The target was PurS from Actinomycetota, a subunit of the purine biosynthesis enzyme phosphoribosylformylglycinamidine synthase. The site combined a helix face with neighboring loops and strands.

Target sequence: MARVVVDVVIKPEILDPQGKAILAALGRLGHPGVSSVRQGKHFELDVDDSVSDADLEQLAEQVLANPVIENWTVTRLDTAAGAAGAAGAAADGQPQSSGTTVTP

Starting 74-residue minibinder: SKEKKFYLYANYFYYRYQGPGSSVSKEDWAKLMKKLKKKISVEKLEDAMVEIAELGIESAEKVLKFLQKVAEEN

All structures and binding outcomes here were predictions, untested by experiment. Each variant was made from the baseline, the best design up to that point. The first baseline was the starting design, which had no reliable placement on the target.

## Variant 1: N11->H

For N11->H, in binder helix 1, the model expected binding to rise. The binder now settled into a defined position, with the histidine against target V68. Its ring probably offered that nonpolar side chain more surface than asparagine could. This variant became the baseline.

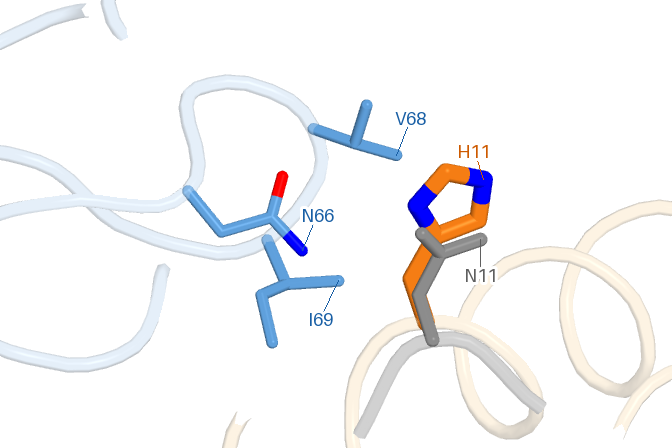
N11->H beside target N66, V68 and I69, with the old side chain gray, the new one orange and target residues blue. These views use one predicted model apiece and draw its polar contacts as dashes; the description keeps to bonds found in a majority of the models.

## Variant 2: L8->K, Y12->L

Together, L8->K and Y12->L in helix 1 were expected to weaken the complex. L8 had rested on target I14 and V68, and Y12 on target I10 and P17; the variant could not be placed reliably. Either a charge among nonpolar partners or the lost ring could have been responsible. Both edits were dropped.

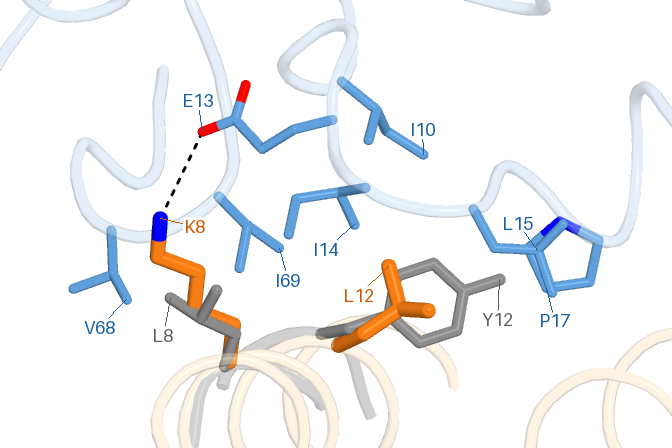
L8->K and Y12->L near target I10, I14, P17 and V68.

## Variant 3: E46->T, M49->I

The predicted affinity with E46->T and M49->I, in helix 3, trailed the baseline's by far. Both original residues had touched target L15, and M49 also reached target P17. The binding position became uncertain, perhaps because shorter, beta-branched side chains lacked the reach. Neither edit was kept.

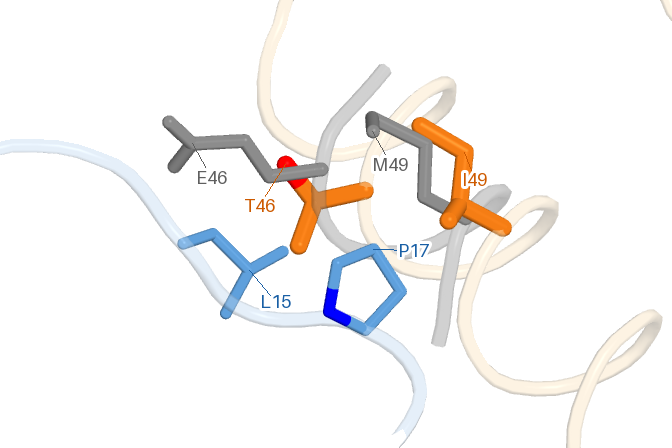
E46->T and M49->I near target L15 and P17.

## Variant 4: H11->S, M49->R

The variant with H11->S and M49->R was predicted to bind far less strongly than the baseline and was discarded. No dependable complex emerged. Serine removed the ring that had met target V68, while arginine brought charge to nonpolar target L15 and P17; their effects could not be separated.

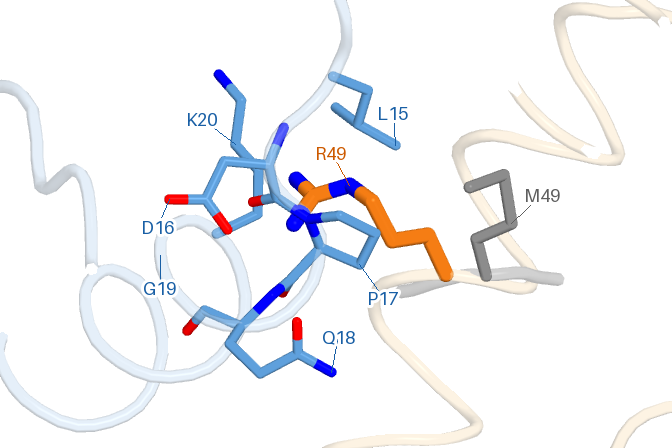
M49->R near target L15 and P17, with the variant laid onto the earlier design's pose.

## Variant 5: K37->L

For K37->L, in helix 2, the model expected binding to hold about steady. Neither side chain made lasting contact with the target. Elsewhere, binder Y15 gained a hydrogen bond to the backbone of target L64, without evident benefit. The baseline stayed.

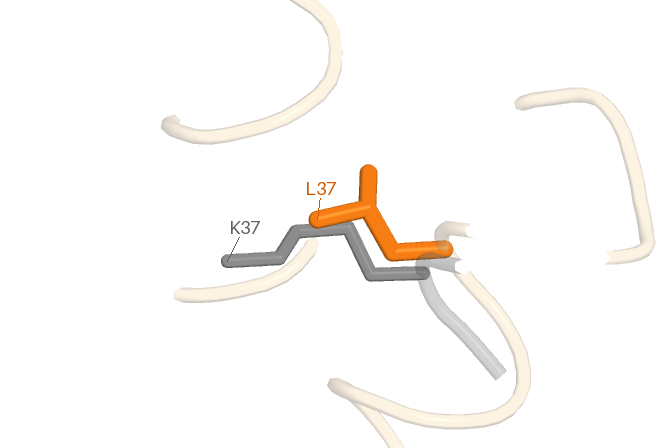
K37->L, with no target residue close enough to draw.

## Variant 6: L8->N, E54->D

L8->N with E54->D was expected to weaken the complex, and the pair was dropped. L8 had covered target I14 and V68, and E54, in helix 3, had leaned on target A21. The variant had no clear placement. Both replacements offered less nonpolar surface, so either may have contributed.

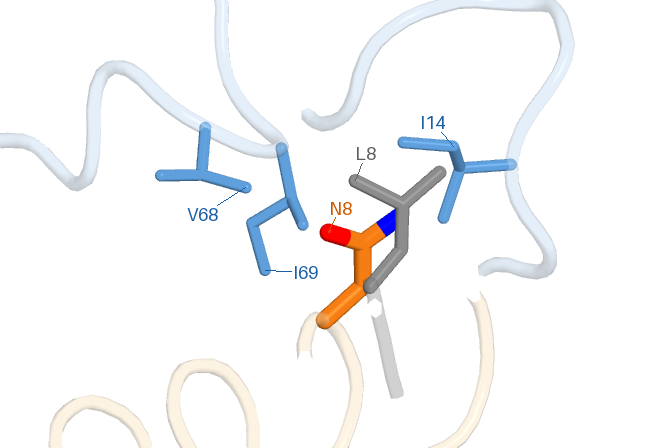
L8->N near target I14, V68 and I69.

## Variant 7: K34->E

The predicted affinity with K34->E roughly equaled the baseline's. This helix 2 position had no stable target partner before or after, which probably explained why reversing its charge mattered little. The edit was not retained.

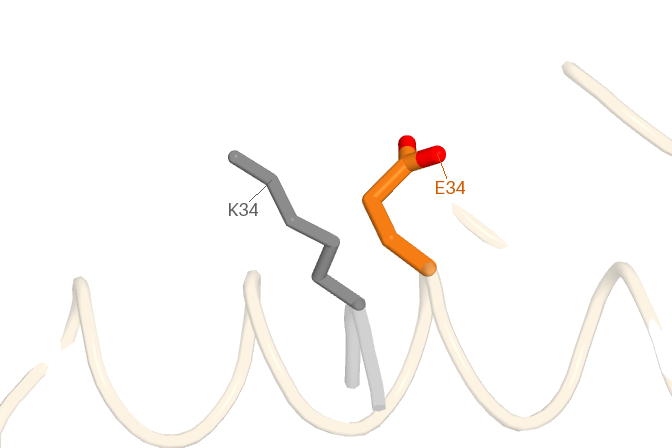
K34->E, with no target residue near enough to show.

## Variant 8: Y12->F

The Y12->F variant was predicted to bind about as strongly as the baseline. Phenylalanine preserved the contacts with target I10 and P17 and added target I69, suggesting that the ring did the work and the hydroxyl was dispensable. The baseline kept tyrosine.

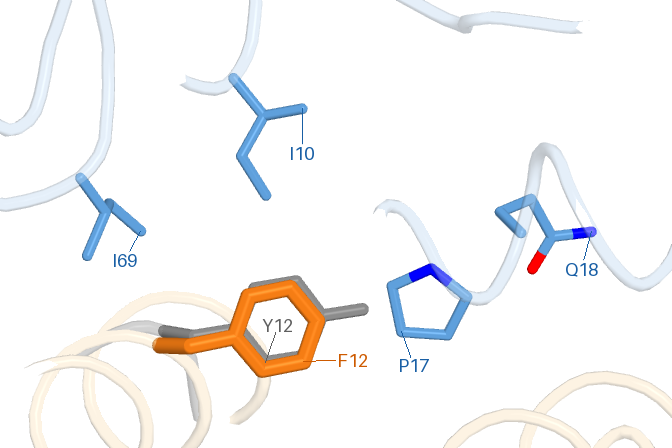
Y12->F among target I10, P17 and I69.

## Variant 9: L8->Q

For L8->Q, the model expected binding to stay roughly level. Glutamine still lay against target I14 and V68, added target I69, and hydrogen-bonded to the V68 backbone. Binder Y7 gained contact with target V68, while binder Y12 lost target I10. A neutral polar side chain apparently sufficed if it reached far enough. Leucine remained in the baseline.

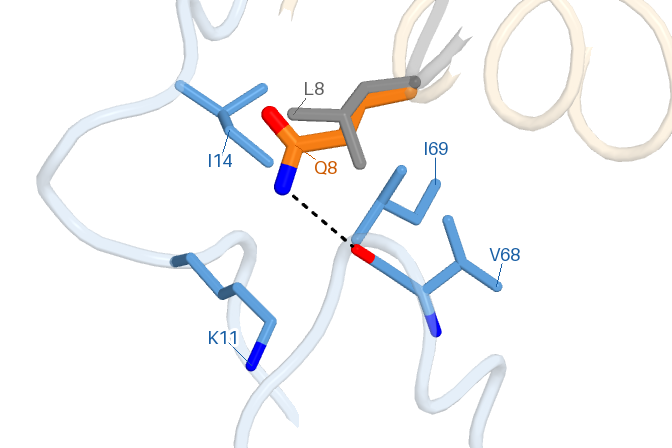
L8->Q beside target I14, V68 and I69.

## Variant 10: E46->F

E46->F was expected to weaken the complex greatly. Glutamate had lain against target L15, whereas phenylalanine left the binder's position unresolved. A ring might seem a natural partner for leucine, and the contacts did not explain the loss; bulk or the missing charge may have mattered. The edit was dropped.

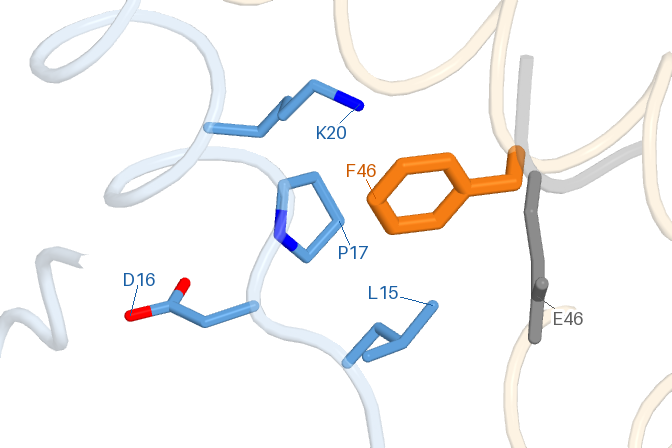
E46->F near target L15, D16, P17 and K20.

## Variant 11: R16->N, E54->G

The predicted affinity with R16->N and E54->G fell below the baseline's. R16, in helix 1, had only grazed target Q18, and E54 had rested on target A21. The variant lacked a trustworthy placement. Glycine removed a side chain and may have loosened helix 3, but its effect was not isolated. Neither edit was kept.

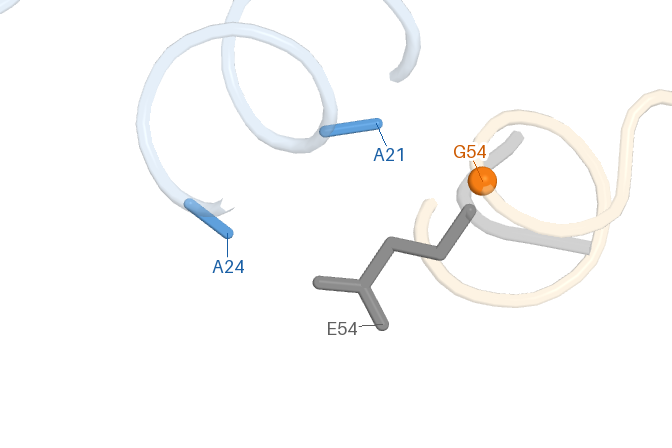
E54->G near target A21 and A24.

## Variant 12: Y9->F

The Y9->F variant was predicted to bind less strongly than the baseline and was set aside. In helix 1, Y9 had covered target I14 and L15 and hydrogen-bonded to the L15 backbone. With only its hydroxyl removed, the complex became uncertain, suggesting that this bond helped anchor the binder.

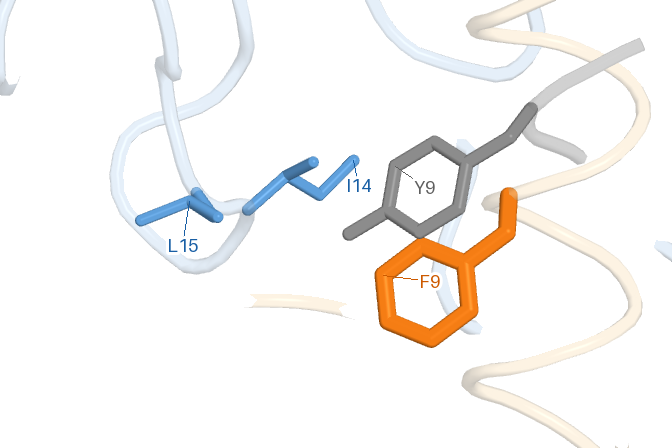
Y9->F beside target I14 and L15.

## Variant 13: A53->V, E58->T

For A53->V with E58->T, the model expected binding to rise. In helix 3, valine kept alanine's contacts with target P17 and Q18 and extended to target A21. Position 58, in a loop, had no persistent contact either way. Fuller packing against the target helix was a plausible cause, though neither edit was tested alone. Both entered the baseline.

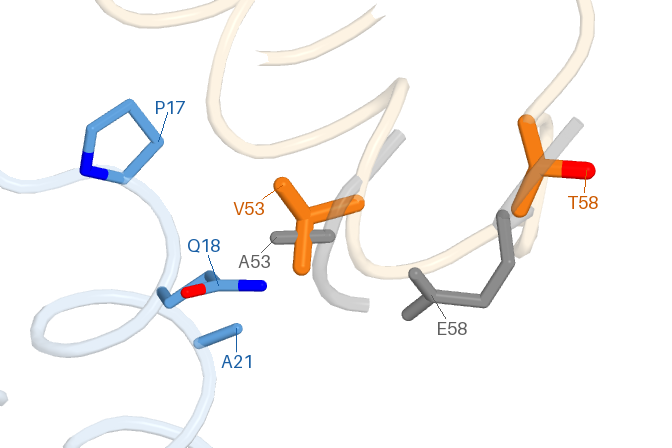
A53->V and E58->T, with target P17, Q18 and A21.

## Variant 14: Y15->D

Y15->D, in helix 1, was expected to strengthen the complex greatly. Tyrosine had hydrogen-bonded to target K41 and pressed against target N66, I69 and E70. Aspartate kept the I69 contact and hydrogen-bonded to N66, although it sat near the like-charged E70.

Binder R16 also gained a salt bridge to target E70, while coming close to positively charged target K41. The smaller residue may have let these polar pairs form, outweighing both repulsions. This variant became the baseline.

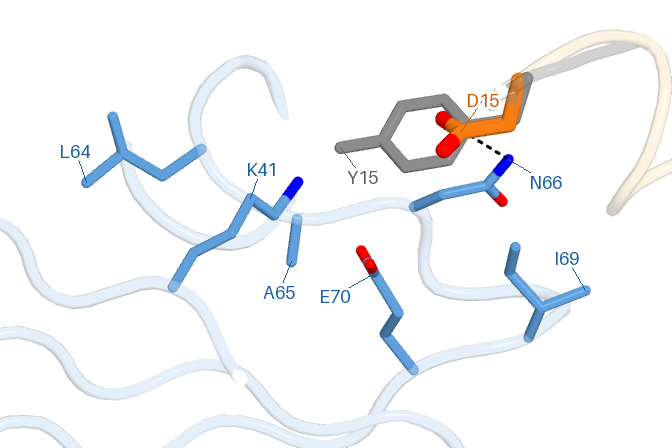
Y15->D among target K41, N66, I69 and E70.

## Variant 15: L8->V

The predicted affinity with L8->V trailed the baseline's by a wide margin. Valine touched target I14 but no longer V68, and binder D15 lost its hydrogen bond to target N66. Since glutamine had been tolerated here, reach appeared more important than hydrophobicity alone. Leucine was retained.

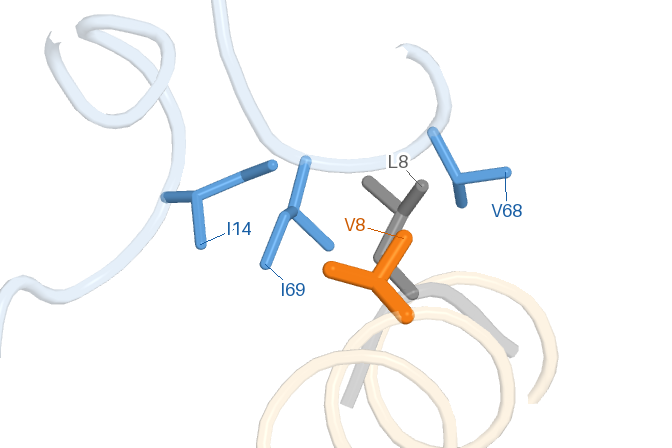
L8->V near target I14, V68 and I69.

## Variant 16: Y12->V

The Y12->V variant was predicted to bind far less strongly than the baseline and was discarded. Valine kept target P17 and I69 but lost I10. The hydrogen bonds from binder Y9 to target L15 and binder D15 to target N66 also disappeared.

Binder Y7, H11 and M49 gained contacts with target V68, I69 and L15, respectively, and binder R16 moved clear of target K41, but these changes did not compensate. The ring probably helped hold the wider interface in register.

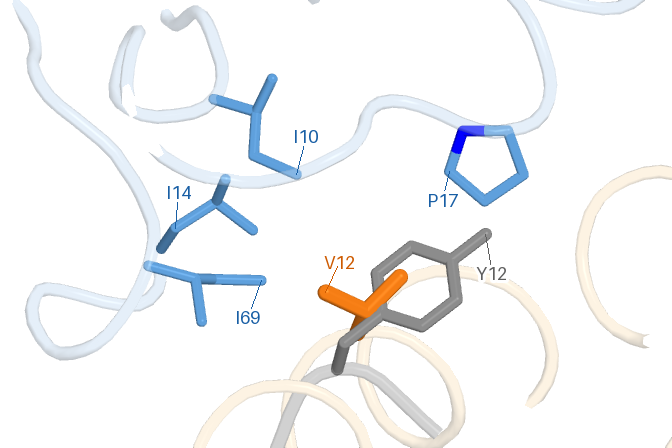
Y12->V near target I10, I14, P17 and I69.

## Variant 17: R16->E, V53->A

For R16->E with V53->A, the model expected binding to fall sharply. Position 16 traded its salt bridge with target E70 for a hydrogen bond to target Q18, and position 53 lost target A21. Binder K5 lost its hydrogen bond to the backbone of target E13.

Contact with target I69 shifted from binder Y12 and D15 to binder L8 and H11, and H11 hydrogen-bonded to target N66. The lost salt bridge or the thinner packing could each have contributed. Both edits were dropped.

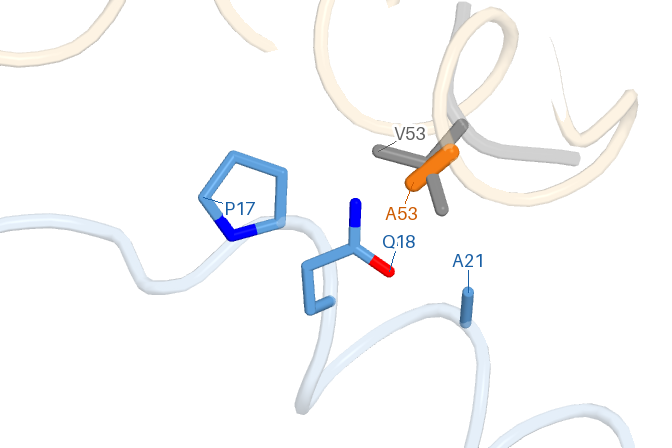
V53->A near target P17, Q18 and A21.

## Final design and target preferences

The best design was variant 14, carrying N11->H, Y15->D, A53->V and E58->T. It had a confidently modeled interface and was predicted to bind far better than the starting design.

Final sequence: SKEKKFYLYAHYFYDRYQGPGSSVSKEDWAKLMKKLKKKISVEKLEDAMVEIVELGITSAEKVLKFLQKVAEEN

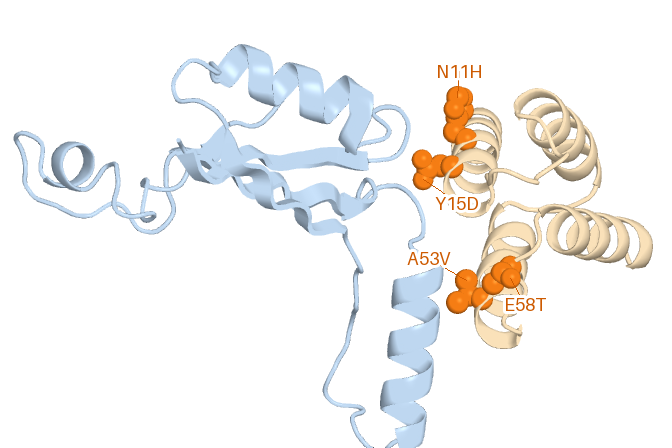
The final complex, with the target pale blue, the binder pale orange and side chains that differ from the start as orange spheres.

The predictions favored thorough coverage of target I10, I14, P17, V68 and I69 by binder helix 1. That meant leucine or glutamine at position 8, histidine at 11 and an aromatic ring at 12. Polar contacts completed this face: binder K5 and Y9 bonded to the backbones of target E13 and L15, binder D15 to target N66, and binder R16 to target E70.

In binder helix 3, the favored arrangement placed E46 on target L15, M49 on target P17 and V50 on target K20, with V53 spanning target P17, Q18 and A21 and E54 also meeting A21. Support for the particular side chains at 49, 53 and 54, as at 16, came only from paired edits, and position 50 was never varied.

The predictions argued against valine at binder position 8 or 12, removing the Y9 hydroxyl, and phenylalanine at 46. The edits at 34 and 37, away from the interface, offered no predicted gain.